Client: The target is a protein-tyrosine-phosphatase from Clostridia.

Target sequence: MKILFVCTGNTCRSPMAEAIFNKLNNNLDHSAYSAGISVIDEDFTTKNSSIVIMEKIGQDISKRKAVFLTEELLQKYDLILTMTLSHKLYIVQHYTDLSNNVYTLNEYVGIEKDILDPFGGNLSIYIETFKNLEESISLLLKKLEKDNSVTKKS

Starting binder: MKSIKSSKNMTKKEKIKYILRRIIFQALRFISYLKRNPGVDKELLKILNEIEKILLALFAFINNQ

Predicted starting complex, target first:
């Protein structure tokens, strides 16, 4: 299953989610990528996000450029997981025919809150965001394993 | 649209659109900062979510012009 994580700028939450998923995933049929709804060209992963990912999972994402969400990207991915309800509603409204597989990450895994932008916070807020993403992505991987047994693979 | 132009070769229209998108992006970040405030109750959160929705749509509108 190909998964697309979506946030606003693709510089913090969704690059962290991408990195966490690809680190924790043991199934070669699953992969993750990420994009932003409102991307500014030439923006990179934020400094604090890069620090947290390096410290927690040993990956350097500091030179990752933000990726703009496009119709073509939505067509390439099997599951679209947004950080917030507002992101989900944006995709549903602007890409109605391509939105049958769009959820918030947390609603998809049974958590009732959004994953908020740590902007304006210190490093500890970014660590809290990482922990929330790690919890949700761990649940996502369990859900994907259960769906694999239903769809008869692995 | 096309992604081939560097910032130094942008038309005046493209530069204004870039500035407007940057302004809206910063507003979106500020809305998210406010939503993390412990003083935000359920009613205020609903208002902030509606503002976020409008800003996302405005960004997209400008991007498509």
């Amino acid at each position: 299953m190909k998964i697309l994580f979506v946030c606003t700028g693709n510089t913090c939450r969704s690059p962290m989610a991408e990195a966490i998923f690809n680190k924790l995933n043991n199934n070669l049929d699953h992969s993750a990528y990420s994009a932003g709804i409102s991307v500014i060209d030439e923006d990179f992963t934020t400094k604090n996000s890069s620090i947290v990912i390096m410290e927690k999972i040993g990956q350097d994402i500091s030179k990752r450029k933000a990726v703009f969400l496009t119709e073509e990207l939505l067509q390439k991915y099997d599951l679209i997981l947004t950080m917030t309800l507002s992101h989900k509603l944006y995709i549903v409204q602007h890409y109605t025919d391509l939105s049958n597989n769009v959820y918030t990450l947390n609603e998809y895994v049974g958590i009732e809150k959004d994953i908020l932008d740590p902007f304006g916070g210190n490093l500890s807020i970014y660590i809290e965001t990482f922990k929330n993403l790690e919890e949700s992505i761990s649940l996502l991987l369990k859900k994907l394993e259960k769906d694999n047994s239903v769809t008869k693979k692995s | 649209m096309k992604s081939i132009k560097s910032s130094k070769n942008m038309t005046k229209k493209e530069k204004i659109k870039y500035i407007l998108r940057r302004i809206i992006f910063q507003a979106l970040r500020f809305i998210s900062y406010l939503k993390r405030n412990p003083g935000v109750d359920k009613e205020l959160l609903k208002i902030l979510n509606e503002i976020e929705k409008i800003l996302l749509a405005l960004f997209a509108f400008i991007n498509n012009q």

Consultant: Every structure and binding outcome discussed here comes from computational prediction rather than measurement.

Client: With the starting binder as the reference, what do F59A and A60F in its third helix do?

Consultant: They make it a poorer predicted binder. In the reference, F59 rests against the target's S38 and I40, and A60 against its Y90. The mutant has no reliably predicted placement. A ring at position 60 apparently cannot replace the one at 59, though either mutation could be responsible.

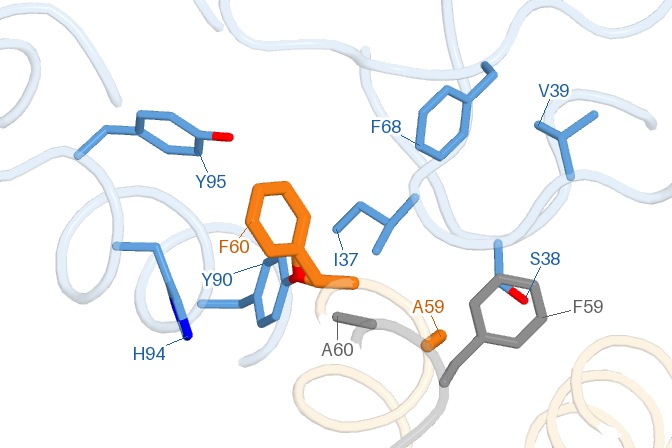
Binder mutations F59A and A60F near target S38, F68 and Y90, with old side chains gray, new ones orange and target residues blue. Throughout, dashed lines are the polar contacts of just the one model drawn; the text counts only contacts that most of the models share.

Client: What about F59L alone?

Consultant: It is predicted to be deleterious, and the binder's placement is again uncertain. Leucine is hydrophobic too, but smaller and branched, which suggests that the target loop around S38 and I40 prefers the broad face of a ring.

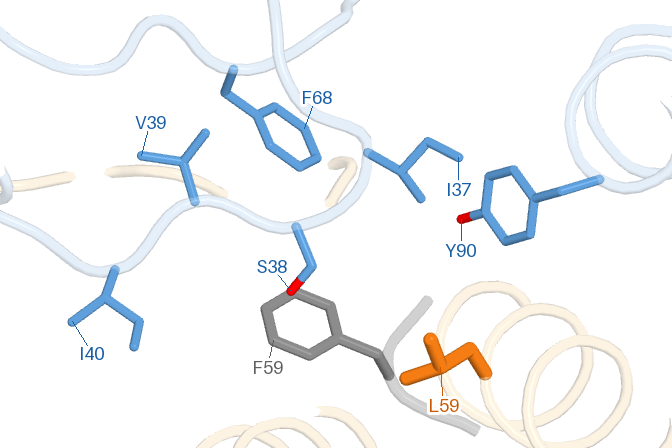
Binder mutation F59L beside target S38, V39 and I40.

Client: And R22A with K35R, in the second helix?

Consultant: This mutant is expected to be a weaker binder. R22 normally lies against target I40 and forms a salt bridge with D43, while K35 meets target L116. Alanine cannot pair with a charge, a plausible cost, but without a dependable model of the complex or separate mutants, K35R may share the blame.

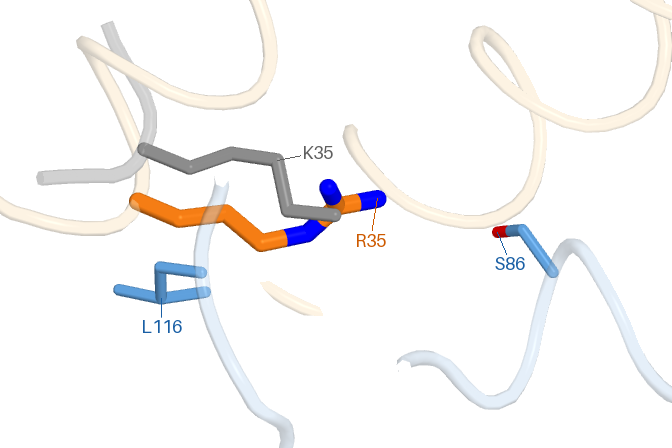
Binder mutation K35R with target S86 and L116.

Client: How do R36Q in the second helix and E52Q in the third fare?

Consultant: The result is a far poorer predicted binder, with no trustworthy bound arrangement. In the reference, R36 lies along target L116 and P118 and hydrogen-bonds to the backbone of D117, P118 and F119. E52 hydrogen-bonds to target S86. Glutamine can still form hydrogen bonds, but each mutation removes a charge, and this pair cannot tell us which matters.

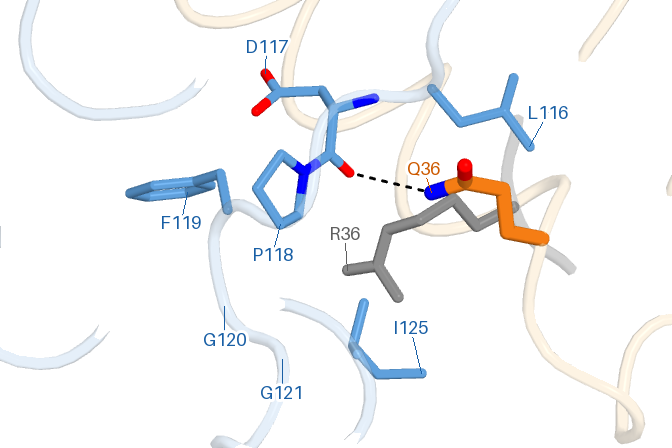
Binder mutation R36Q beside target residues L116 through G121.

Client: What happens with N63R, near the end of the third helix?

Consultant: That is predicted to be beneficial, and the mutant becomes the reference. N63 only grazes target F68. The longer arginine settles against that ring, donates a hydrogen bond to the backbone of target V39 and forms a salt bridge with D41. Its reach and positive charge seem well suited to this acidic loop. Elsewhere, binder S32 gains a hydrogen bond to the backbone of target D117.

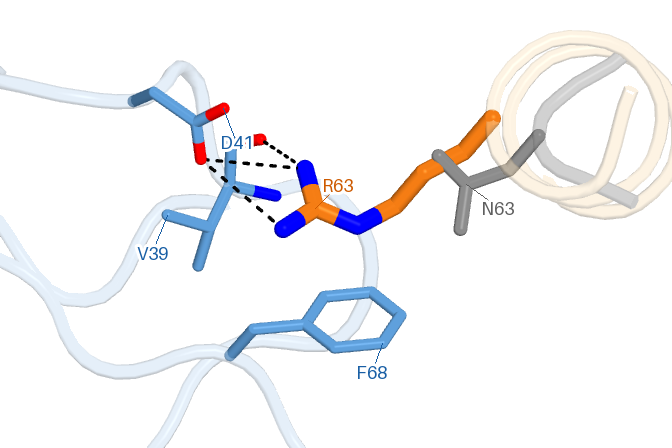
Binder mutation N63R with target V39, D41 and F68.

Client: What about Y33F in the second helix, together with A60L?

Consultant: The pair is predicted to be neutral, so the reference stays. Position 33 skims target F119 and G120 with or without its hydroxyl. L60 keeps the contact with target Y90 and adds H94, while binder S32 loses its hydrogen bond. The extra hydrophobic contact brings no net gain in this combination.

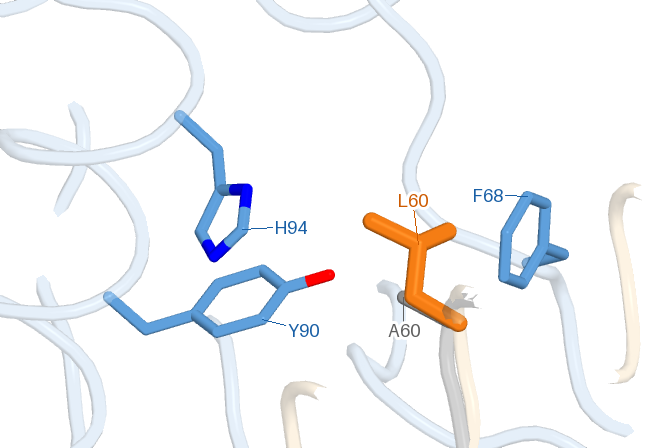
Binder mutation A60L with target F68, Y90 and H94.

Client: And K35T, E52Q and R63T together?

Consultant: Expect a much weaker binder, one that cannot be placed on the target with confidence. Threonine lacks the length and charge that R63 uses at target V39, D41 and F68. The other mutations alter the binder's partners for target L116 and S86. E52Q has now appeared in two severe setbacks, which is suggestive, although neither isolates it.

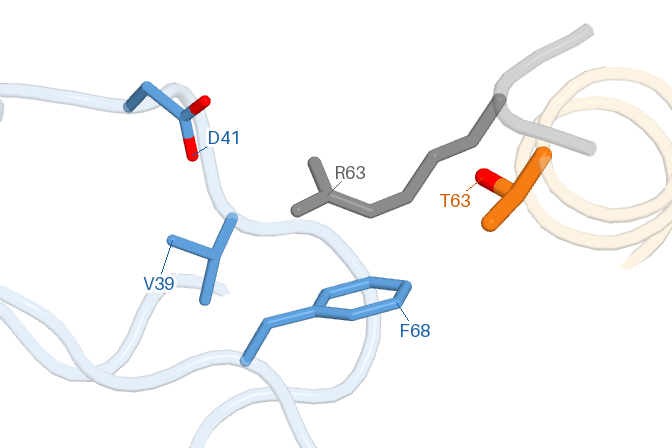
Binder mutation R63T with target V39, D41 and F68.

Client: What does R36Q do when paired with L56F in the third helix?

Consultant: This is a far better predicted binder, and both mutations enter the reference. L56 contacts target Y90, whereas the larger F56 spans I37 and Y90, plausibly filling that hydrophobic patch better. Q36 keeps target L116 and the backbone hydrogen bond to D117, giving up P118 and F119. Binder K35 shifts from target L116 to a hydrogen bond with S86, and binder S32 loses its bond to D117. Neither mutation can take sole credit, but glutamine at 36 is evidently acceptable here.

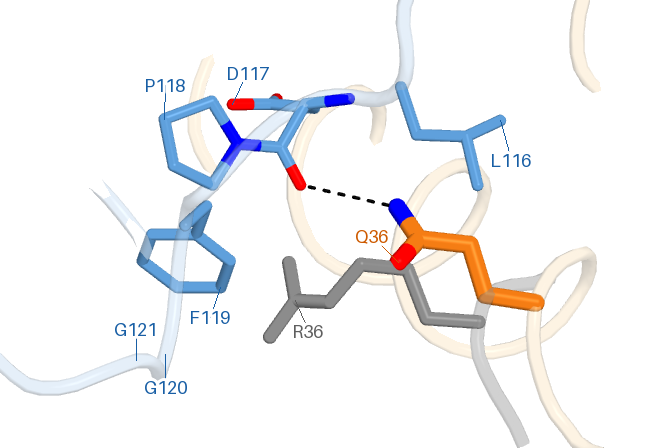
Binder mutation R36Q near target L116, D117, P118 and F119.

Client: How about K35L and E52L?

Consultant: They are predicted to be strongly deleterious. K35 and E52 both hydrogen-bond to target S86 in the reference, and the leucines merely brush it. The likely cost is leaving the serine hydroxyl without its polar partners.

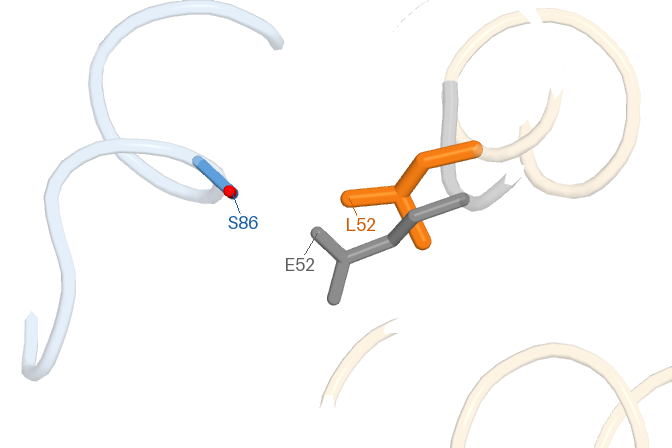
Binder mutation E52L beside target S86.

Client: And R22N with K35Q?

Consultant: That mutant is expected to be a much weaker binder. The short, neutral N22 loses the salt bridge to target D43 and hardly reaches I40, while Q35 loses the hydrogen bond to target S86. Binder F25 trades target T8 for S38, and binder S32 gains a hydrogen bond to D117, without making up the difference. Both mutants lacking R22 fare poorly, though both also change K35.

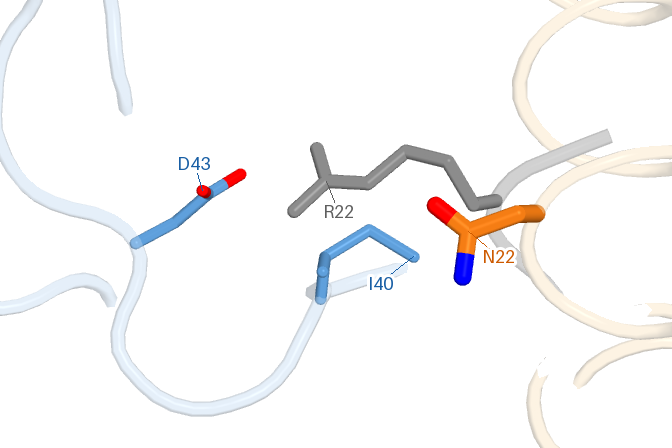
Binder mutation R22N with target I40 and D43.

Client: What comes of R21Q in the second helix, combined with A60L?

Consultant: A better predicted binder, which becomes the reference. R21 has only glancing contact with target I40 and D41, whereas Q21 fits against I40. A60 just reaches target Y90, and L60 lightly touches F68, Y90 and H94. Since A60L was earlier part of a neutral pair, R21Q is the tempting explanation, but the backgrounds differ.

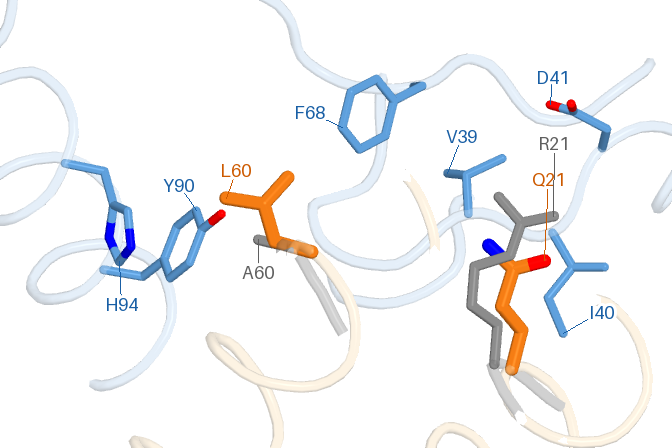
Binder mutations R21Q and A60L with target I40, D41, F68, Y90 and H94.

Client: What about S6K in the first helix, with K53I and A57Y in the third?

Consultant: Together they are predicted to be beneficial, and all are carried forward. K53 scarcely meets target Q93, but I53 nestles against L89. Y57 reaches target Y90 and H94, where alanine had no lasting contact. K6 grazes target E42, which serine did not. Binder L28 also gains contact with target T8, and N49 and E52 close up against target S86, although K35 loses its hydrogen bond there. Better coverage of the target helix by nonpolar and aromatic side chains is a reasonable reading.

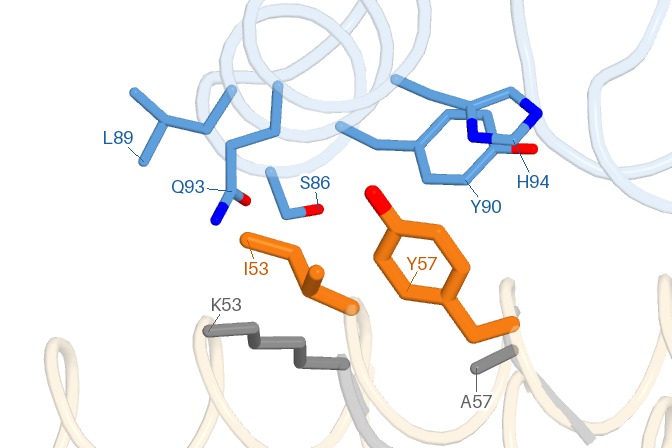
Binder mutations K53I and A57Y with target L89, Y90, Q93 and H94.

Client: How does I62V in the third helix compare?

Consultant: It is an equally good predicted binder, and the reference is unchanged. Neither side chain keeps contact with the target, so trimming a methyl group here seems to matter little.

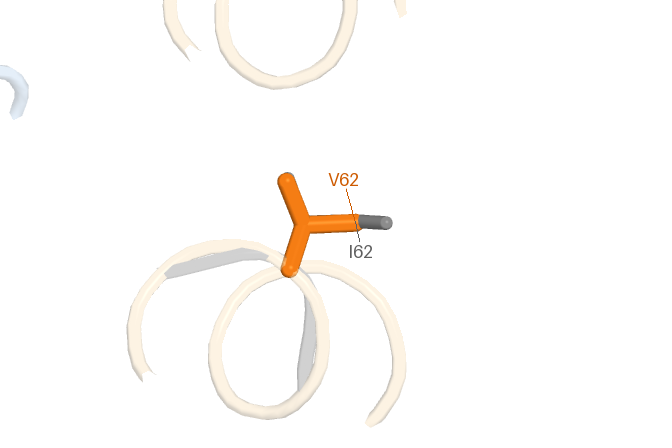
Binder mutation I62V, with no target residue near enough to draw.

Client: And R29P and S32Q in the second helix, plus L60M?

Consultant: This combination is predicted to be highly deleterious. R29 forms a salt bridge with target D117 and leans on F119, and proline keeps only the latter. Q32 engages target L116 and D117, including a backbone hydrogen bond, where serine only skimmed D117. M60 adds target F68 to leucine's contact with H94. However, binder L28 and N49 lose target T8 and S86, and Q36 loses its bond to D117. Proline lacks the backbone hydrogen that a helix needs, so distortion and the missing salt bridge may outweigh the gains.

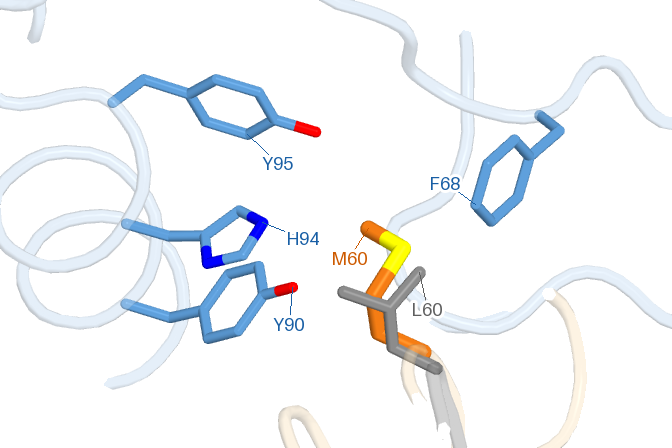
Binder mutation L60M with target F68, Y90, H94 and Y95.

Client: What do the binder's loop mutations K2V and N37T do?

Consultant: They are predicted to be neutral and are not kept. Neither position has a steady partner on the target before or after, which probably explains the tolerance.

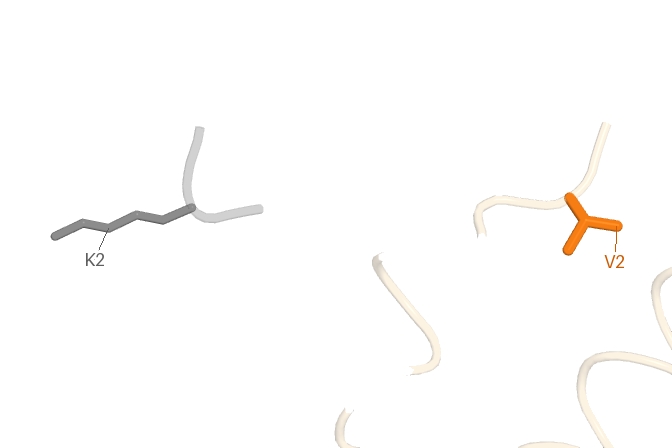
Binder mutation K2V, with the old binder overlaid on the new pose and no target residue close enough to show.

Client: And N9K in the first helix with I31V in the second?

Consultant: The mutant is expected to bind about as well as the reference, which stays. One mutation adds a charge and the other shortens a hydrophobic side chain, but neither the old nor the new residues consistently touch the target.

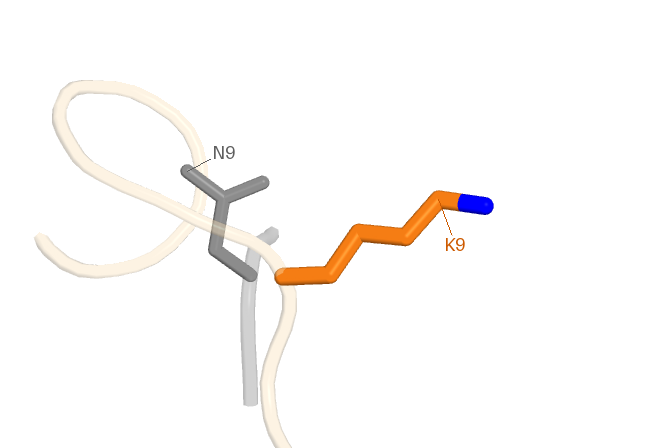
Binder mutation N9K, with no target residue within drawing range.

Client: What about K6E, E52R and I53M?

Consultant: They give a poorer predicted binder. E6 loses the faint contact with target E42, and M53 keeps target L89 while adding Y90. R52 exchanges the hydrogen bond with target S86 for bonds to T8 and H87, but brings its positive charge near target R13. Binder N49 also loses S86. Charge repulsion and the loss of contact with that serine could outweigh the new bonds.

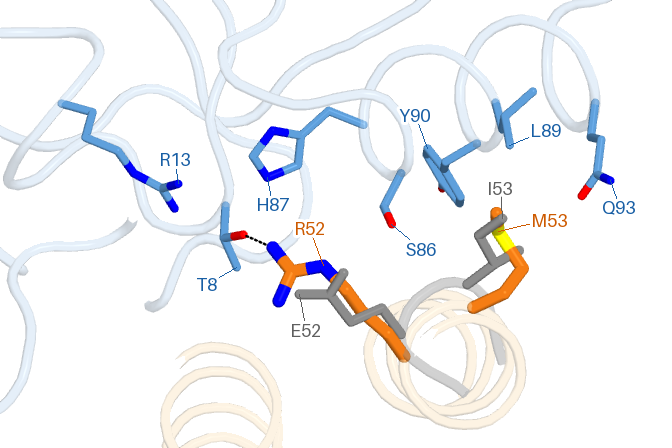
Binder mutations E52R and I53M with target T8, R13, S86, H87, L89 and Y90.

Client: Which design is best overall?

Consultant: The reference carrying S6K, R21Q, R36Q, K53I, L56F, A57Y, A60L and N63R. It is a far better predicted binder than the start, with a confidently modelled interface.

Final sequence: MKSIKKSKNMTKKEKIKYILQRIIFQALRFISYLKQNPGVDKELLKILNEIEIILFYLFLFIRNQ

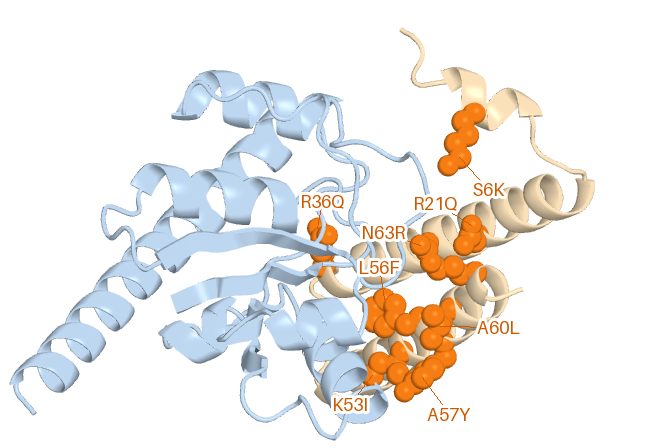
The whole final complex, with the target pale blue, the binder pale orange and side chains that differ from the start as orange spheres.

Client: So what does this target want from a binder?

Consultant: The predictions favor hydrophobic contact from the binder's second and third helices, supported by matched polar groups. Binder Y18, Q21, R22, F25 and F59 gather around target I40, with phenylalanine preferred over leucine at 59, while F25 and L28 cover target T8. Nonpolar or aromatic side chains at I53, F56, Y57 and L60 cover the target helix at L89, Y90 and H94.

They also favor arginines at binder positions 22, 29 and 63, facing target D43, D117 and D41 respectively, with the clearest evidence for R63. Glutamate at 52 suits target S86, and a hydrogen-bond donor such as glutamine at 36 suits the backbone of target D117.

They argue against shrinking F59, removing those salt bridges, leaving target S86 without a polar partner, placing positive charge near target R13 or putting proline in the second helix, although most of these warnings come from combined mutations.